Designing a nanobody against an HxlR-type helix-turn-helix protein

The target, an HTH HxlR-type domain-containing protein from Methanobacteriaceae: MSNKKCPARQVETLIKVITKRWNLQILYDMFNGKRHFNEFKENKPDLLNKTLSRCLHELESNYLIIKKINSNDEKDTEYILTENGRLLNRVIYDLMVYSMEIDKNNEYFTEEYKKIMKKQAKITLNIE

The starting nanobody: EVQLVESGGGLVQAGGSLRLSCVASGIGSSLDFMAWYRQPPGNERDWVATIFRRGPIYADSVKGRFTVSRDNAKNTLYLQMNSLEPEDTATYYCWDFESFIWGQGTLVTVSS

Predicted complex (target, then binder):
Amino acid sequence: MSNKKCPARQVETLIKVITKRWNLQILYDMFNGKRHFNEFKENKPDLLNKTLSRCLHELESNYLIIKKINSNDEKDTEYILTENGRLLNRVIYDLMVYSMEIDKNNEYFTEEYKKIMKKQAKITLNIE
Amino acid sequence: EVQLVESGGGLVQAGGSLRLSCVASGIGSSLDFMAWYRQPPGNERDWVATIFRRGPIYADSVKGRFTVSRDNAKNTLYLQMNSLEPEDTATYYCWDFESFIWGQGTLVTVSS
């Protein structure tokens, strides 16, 4: 059942996609300049090829990314944020900030650490 | 596990230069998101610089004098320190934002 007149219900569908274990991290990787399949696996030892393929397909099916095959070589495949995907930058930023604020017992989330993380994240996510 | 080993500290006169190294090792180690911190004698640890994929950022007190860089082939993070001042005297630590691991530190002493 679709409710095109209710933004809150439309957000529900998007939330199910972006809250899956790897999808948000893959989107963040793309803001960080990663575009190739192997790049998304960096520093994710638990991310299997089958799982990554499924995540990329899901993100593409939801119009957040596109798969670009260079005309010279089909193995030179890139995954690129769409305009819709790029609009998630502030959502990702606010979720990062929120997660640091609610984890009150985390000894690593000092005020200095949070300032550094926010500064870095604004650059990565192209936020003024 | 991830291990970080700093080196290159020592005694240097004011106005001098020194290059610190931080070698990362172990399963899951990377140089994707790293920082340099320093702890002056009798003081708390201060942030110096952070390196990430979209570029480095620096504390105001070192901007223009210090440069952070990395060599992925050697799995090594560098801190080039120029125009050193006595206020730069500290134990310098590297930090990995992904594993939350500190190195052991390397002492830099800047004499006047």

The site combines target helices, bearing Asn32, Glu39 and residues from Glu112 to Thr124, with loop residues such as Lys34, Glu42, Asn43 and Tyr108. Initially, the binder's CDR2 lies against target Asn32, Lys119, Gln120 and Ile123. Its CDR1 reaches Asn43 and Met117, while CDR3 covers Tyr108 and Tyr113. Numbering is sequential along each chain and follows no antibody scheme.

The structures and outcomes here are computed rather than measured, so read every effect on binding as a prediction.

1. Does the p.Phe52Ala variant gain or lose affinity compared with the starting design? It is predicted to lose a great deal. In CDR2, Phe52 rests against target Gln120 and Ile123, whereas the alanine design cannot be placed reliably on the target. A methyl group probably gives up that packing and supplies nothing in exchange.

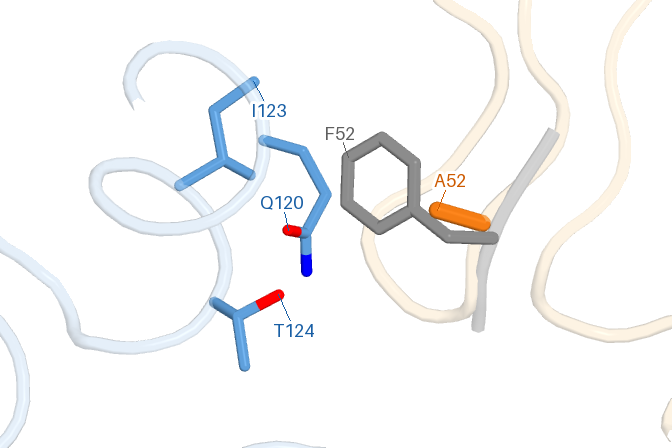
The p.Phe52Ala variant laid onto the earlier pose, with the old side chain gray, the new one orange, and target Gln120, Ile123 and Thr124 blue. These views use one predicted model apiece and draw its polar contacts as dashes; the text follows the consensus of the predictions, so the two can differ.

2. Do p.Phe33Asn, p.Arg54Phe and p.Tyr58Trp together improve recognition of the target? No, predicted recognition worsens sharply. Beforehand, Phe33 in CDR1 packs against target Met117 and Gln120. In CDR2, Arg54 hydrogen-bonds to target Asn126 and the Phe31 backbone, and Tyr58 grazes target Lys119. No dependable binding arrangement remains afterwards. Lost packing and lost hydrogen bonds are both plausible causes, but they cannot be separated.

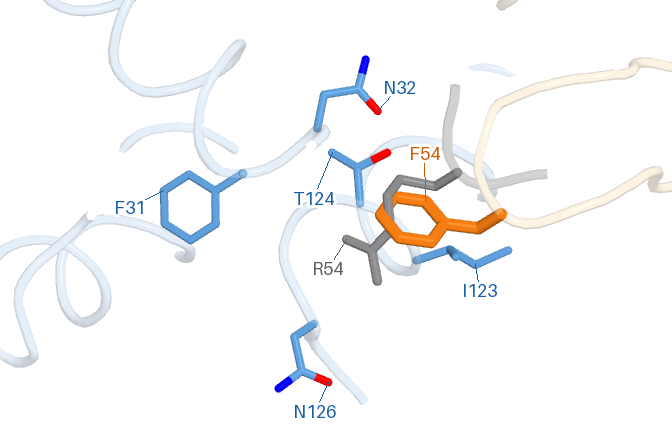
The p.Arg54Phe substitution, with target Phe31, Asn32, Thr124 and Asn126.

3. What effect do p.Thr50Ser, p.Phe52Ile and p.Phe97Asp have on binding? An unfavourable one: modelled binding suffers. The binder shifts, and CDR3 position 97 trades aromatic packing against target Tyr113 and Met117 for contact with Gln120. In CDR2, Ser50 meets target Ile123 where threonine skimmed Ile116, while Ile52 only brushes target Asn32 and Ile123. Aspartate may suit the hydrophobic patch poorly, although any of the substitutions could contribute.

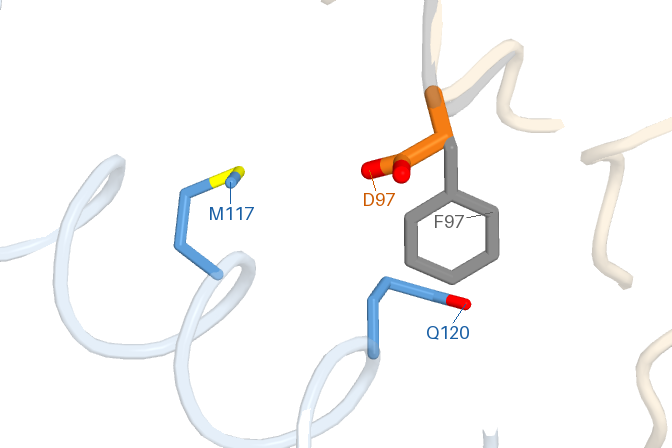
The p.Phe97Asp substitution near target Met117 and Gln120, with the old binder laid onto the new pose.

4. Is the binder improved by p.Arg54Lys? It appears so, as predicted binding strengthens. Lysine keeps this CDR2 position's packing against target Asn32 and Thr124 but gives up arginine's hydrogen bonds to Asn126 and the Phe31 backbone. Those bonds seem dispensable, though the contacts do not explain the gain. This becomes the best design so far, and Lys54 is carried forward.

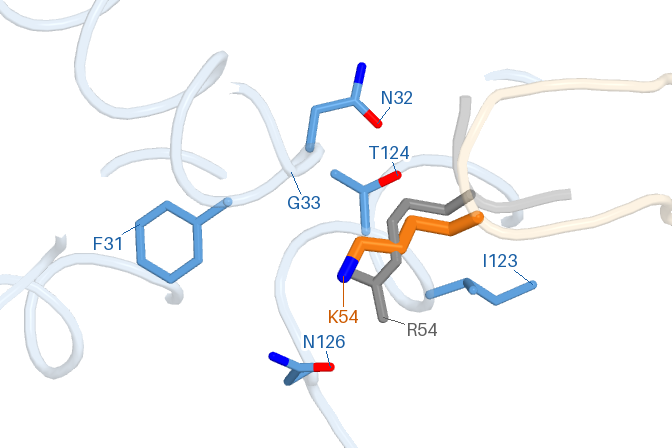
The p.Arg54Lys substitution among target Phe31, Asn32, Thr124 and Asn126.

5. Does p.Ser30Arg raise or lower affinity compared with the best design so far? Neither; predicted affinity is conserved. Ser30 in CDR1 hydrogen-bonds to target Asn43 in the starting design but has no consistent partner in the Lys54 design. Arginine only grazes Asn43, presumably too lightly to matter, so serine stays.

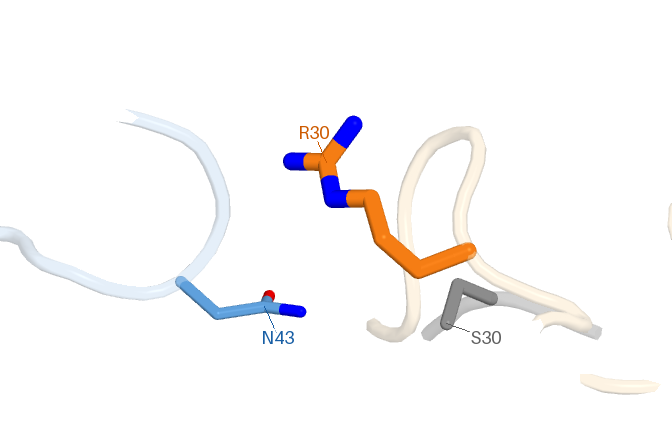
The p.Ser30Arg substitution beside target Asn43.

6. Do p.Asp32Asn, p.Ser99Arg and p.Phe100His confer better recognition? No; computed recognition is essentially unaffected, and none is kept. Neutralising binder Asp32 in CDR1 removes a negative charge near target Glu42 and leaves a faint contact with Asn43. In CDR3, position 99 finds no lasting partner as either residue, and His100 lies against target Tyr108 as phenylalanine does. One flat ring may substitute for another here, although opposing effects could also cancel.

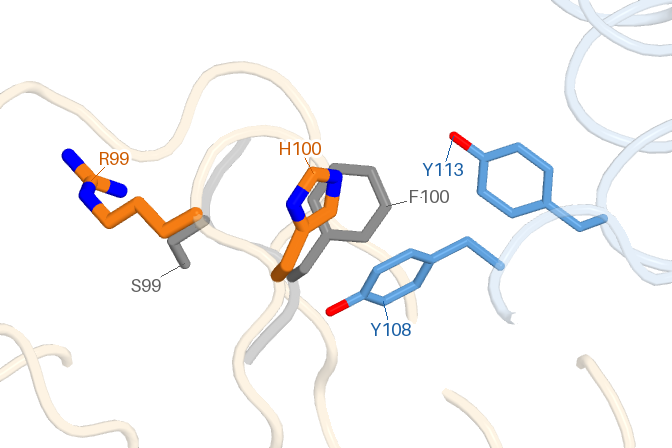
The p.Phe100His and p.Ser99Arg substitutions, with target Tyr108 and Tyr113.

7. How does p.Ser99Arg alone affect binding? The predicted effect is neutral, so the best design so far stands. Unlike serine, Arg99 hydrogen-bonds to target Asn43. Meanwhile, binder Arg53 gains a salt bridge to target Glu42, but it also approaches the positive Lys34 and loses its bond to the backbone of target Asn32. These gains and costs may balance.

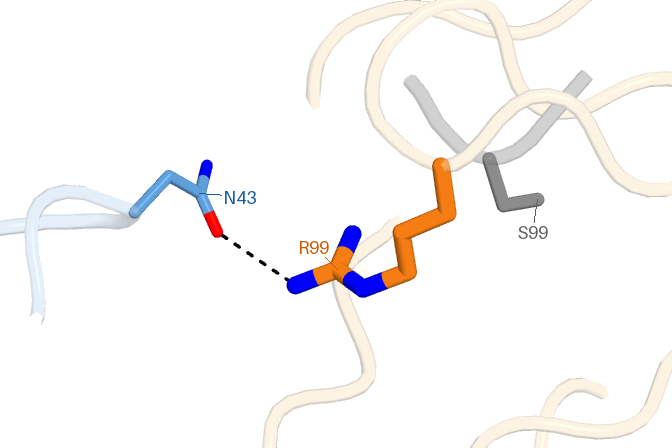
The p.Ser99Arg substitution beside target Asn43.

8. Does p.Phe52Tyr make a better binder? It appears not; predicted binding worsens greatly. Tyrosine adds only a hydroxyl to the ring that sits against target Gln120 and Ile123, yet no trustworthy complex emerges. There may be too little room beside this helix for a longer side chain with a polar tip.

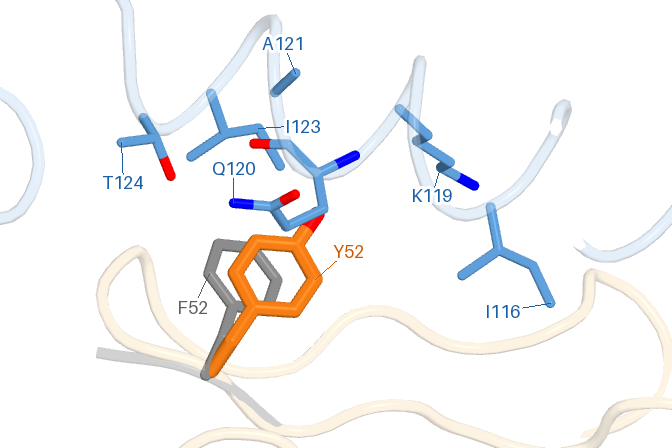
The p.Phe52Tyr variant laid onto the earlier pose, near target Lys119, Gln120, Ile123 and Thr124.

9. Does a design with p.Lys54Leu, p.Phe97Gly and p.Glu98Tyr gain or lose affinity? It is expected to lose heavily. The binder repositions, and its residue 54 leaves target Asn32 and Thr124 for a glancing contact with Arg35. Gly97 has no side chain to cover target Tyr113 and Met117, and Tyr98 meets target Lys34 in place of glutamate's hydrogen bond to Asn43. As in design 3, removing Phe97 accompanies a shift, which suggests an anchoring role without isolating it.

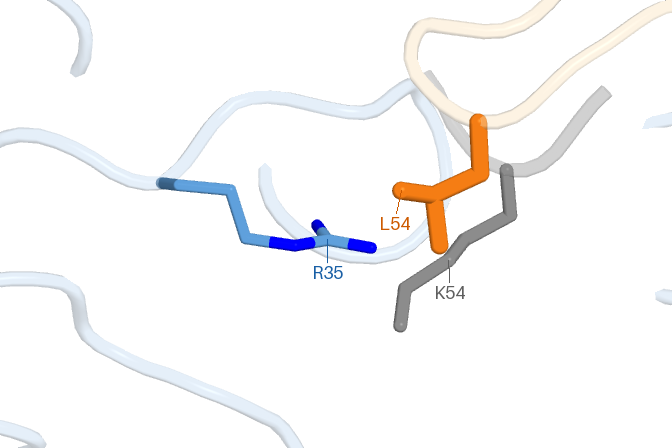
The p.Lys54Leu substitution near target Arg35, with the old binder laid onto the new pose.

10. Does p.Phe52Lys improve recognition of the target? No, modelled recognition is far poorer. With the ring that meets target Gln120 and Ile123 replaced, the binder has no convincing placement. Lysine is long and charged, and it may be costly to bury here without an acidic partner.

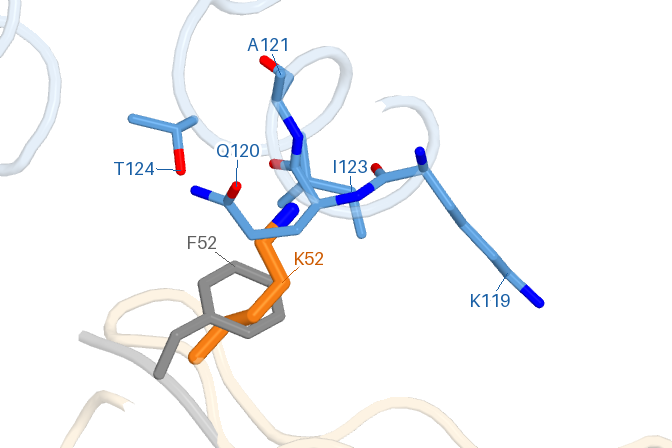
The p.Phe52Lys variant laid onto the earlier pose, near target Lys119, Gln120, Ile123 and Thr124.

11. What is the combined effect of p.Pro56Ser, p.Ile57Leu and p.Ser99Arg? It is favourable: predicted binding improves. In CDR2, Leu57 extends isoleucine's packing against target Lys119 to include Gln120, while position 56 has no stable contact either way. Arg99 hydrogen-bonds to target Asn43, and framework Lys63 no longer sits near the like charge of target Lys119. Since Arg99 alone is neutral, leucine's fit is a reasonable but unproven explanation. All three substitutions enter the best design so far.

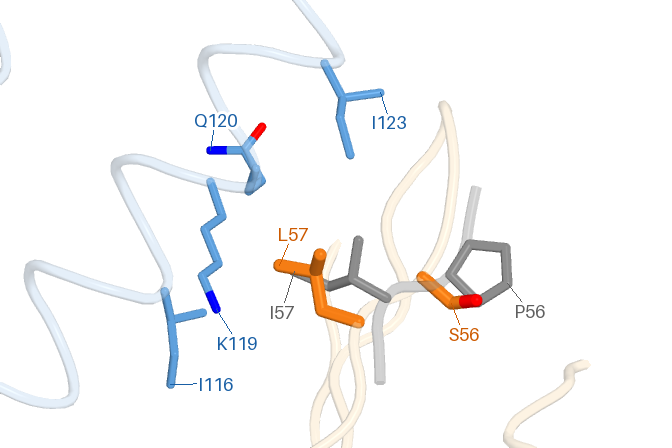
The p.Ile57Leu and p.Pro56Ser substitutions, with target Ile116, Lys119, Gln120 and Ile123.

12. Is this binder improved by p.Leu57Gln? Apparently not; computed binding falls steeply. Leucine packs against target Lys119 and Gln120, whereas the glutamine design settles into no reliable pose. Both target side chains have hydrocarbon stretches beneath their polar ends, and these probably favour a nonpolar neighbour over an amide.

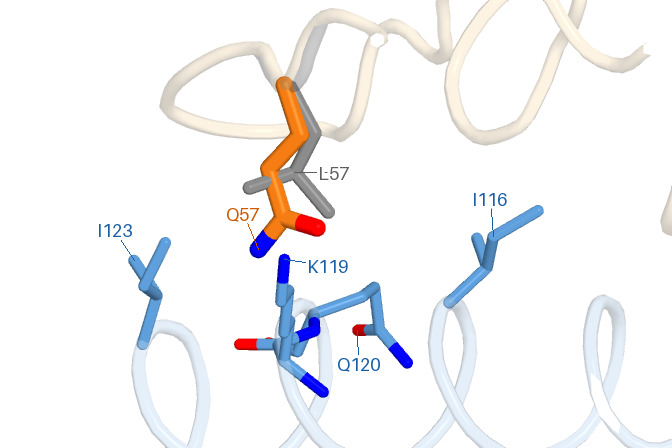
The p.Leu57Gln variant laid onto the earlier pose, near target Lys119, Gln120 and Ile123.

13. Is affinity gained or lost with p.Glu98Tyr? Neither; it is predicted to stay about level. This CDR3 position exchanges a hydrogen bond to target Asn43 for packing against the same residue, seemingly an even trade, and Glu98 stays. That tolerance points towards the other substitutions as the likelier problem in design 9.

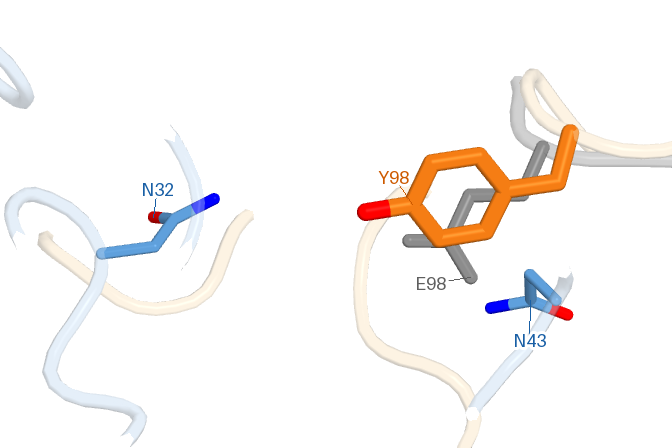
The p.Glu98Tyr substitution, with target Asn32 and Asn43.

14. Does p.Phe52Asn confer improved recognition? Yes, predicted recognition improves. Asn52 gives up the ring's contact with target Ile123 but still packs against Gln120, and it hydrogen-bonds to Gln120 and Thr124. Binder Thr50 also bonds to Gln120. Binder Asp32 no longer lies close to target Glu42, and it gains a hydrogen bond to target Asn32 and a salt bridge with Lys34. A short, neutral amide seems to match the helix's polar groups in a way that alanine, tyrosine and lysine do not. Asn52 joins the best design so far.

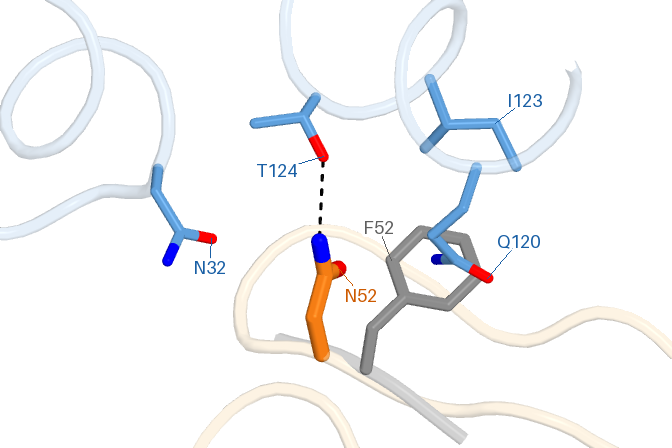
The p.Phe52Asn substitution among target Asn32, Gln120, Ile123 and Thr124.

15. How do p.Gly28Asp, p.Asp32Arg and p.Phe100Thr affect binding? Very unfavourably: modelled binding suffers badly. In CDR1, position 28 skims target Asn43 before and after. Arg32 gains a salt bridge to target Glu42 and a hydrogen bond to Asn43, but it loses aspartate's partners and puts a positive charge beside target Lys34. Thr100 scarcely reaches target Tyr108, where phenylalanine covers both Tyr108 and Tyr113, and binder Phe97 and Arg99 lose hydrogen bonds too. Repulsion and lost aromatic packing may both contribute.

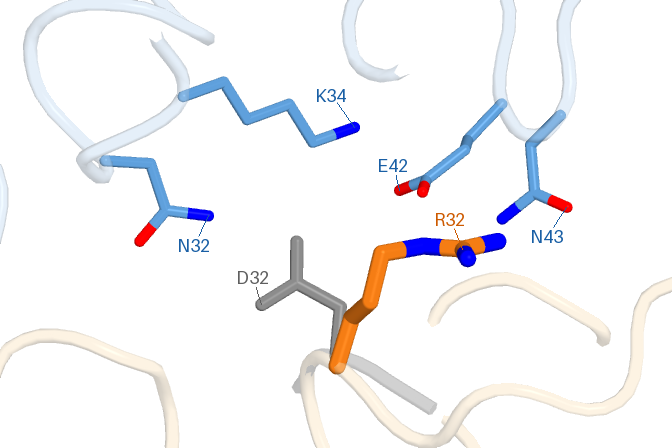
The p.Asp32Arg substitution, with target Asn32, Lys34, Glu42 and Asn43.

16. Is the binder better with p.Leu57Tyr? It appears not; predicted binding worsens. In the best design so far, Leu57 spans target Lys119, Gln120 and Ile123, but tyrosine keeps only Ile123. The binder moves, separating its Asp32 from target Asn32 and Lys34, and its Phe33 from target Met117. The larger, rigid ring probably fits poorly in leucine's place.

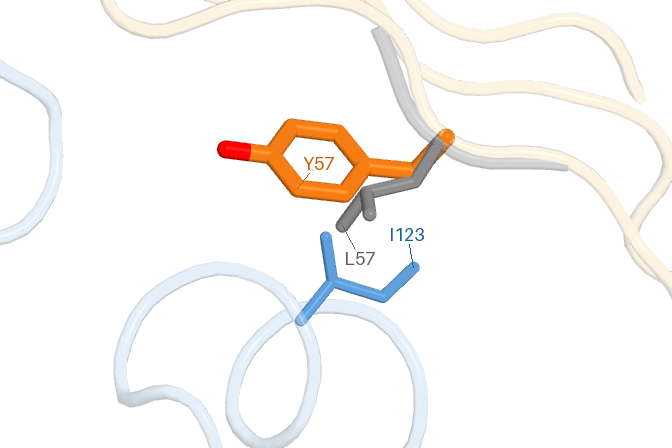
The p.Leu57Tyr substitution near target Ile123, with the old binder laid onto the new pose.

17. Does the p.Lys54Arg variant gain or lose affinity? Neither; computed affinity is conserved, and Lys54 stays. Arginine keeps the packing against target Asn32 and Thr124 and regains its bond to the Phe31 backbone, while binder Arg99 loses its bond to target Asn43. Lysine's advantage in design 4 may therefore depend on the surrounding sequence.

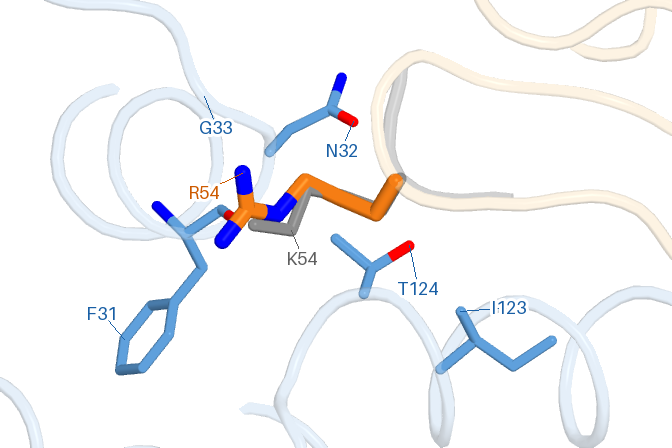
The p.Lys54Arg substitution, with target Phe31, Asn32 and Thr124.

The best overall is design 14, which carries p.Phe52Asn, p.Arg54Lys, p.Pro56Ser, p.Ile57Leu and p.Ser99Arg. It is predicted to bind far better than the starting nanobody, with a confidently modelled interface.

Its sequence: EVQLVESGGGLVQAGGSLRLSCVASGIGSSLDFMAWYRQPPGNERDWVATINRKGSLYADSVKGRFTVSRDNAKNTLYLQMNSLEPEDTATYYCWDFERFIWGQGTLVTVSS

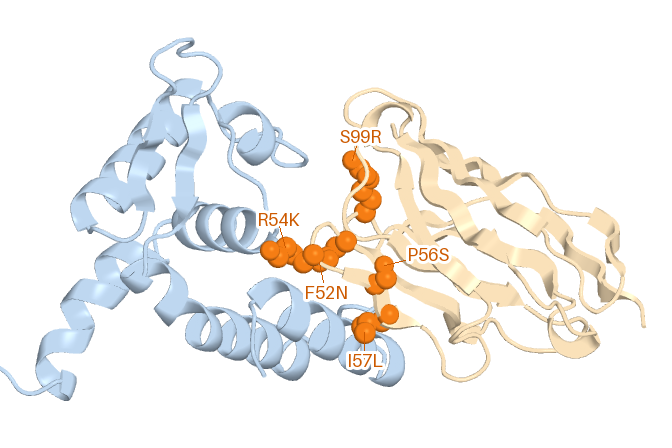
The whole final complex, with the target pale blue, the binder pale orange, and side chains that differ from the start as orange spheres.

So what does this target want from a binder? The predictions chiefly favour a CDR2 that fits the target helix around Gln120. At binder position 52, they prefer asparagine, which hydrogen-bonds to target Gln120 and Thr124, with phenylalanine a workable alternative. At position 57, they favour an aliphatic side chain such as leucine against target Lys119, Gln120 and Ile123. Either lysine or arginine serves at position 54.

Around that core, the favoured model pairs opposite charges: binder Asp32 with target Lys34, and binder Arg53 with target Glu39 and Glu42. The binder's aromatic Phe33, Trp47, Trp95, Phe97 and Phe100 cover target Tyr108, Tyr113, Ile116 and Met117. Binder positions 30, 98 and 99, near target Asn43, tolerate the substitutions tried but offer little alone.

The predictions argue against alanine, tyrosine or lysine at binder position 52, and against glutamine or tyrosine at 57. Less firmly, because the evidence comes from combined substitutions, they discourage a positive charge at binder position 32 and the removal of the rings at 33, 97 and 100.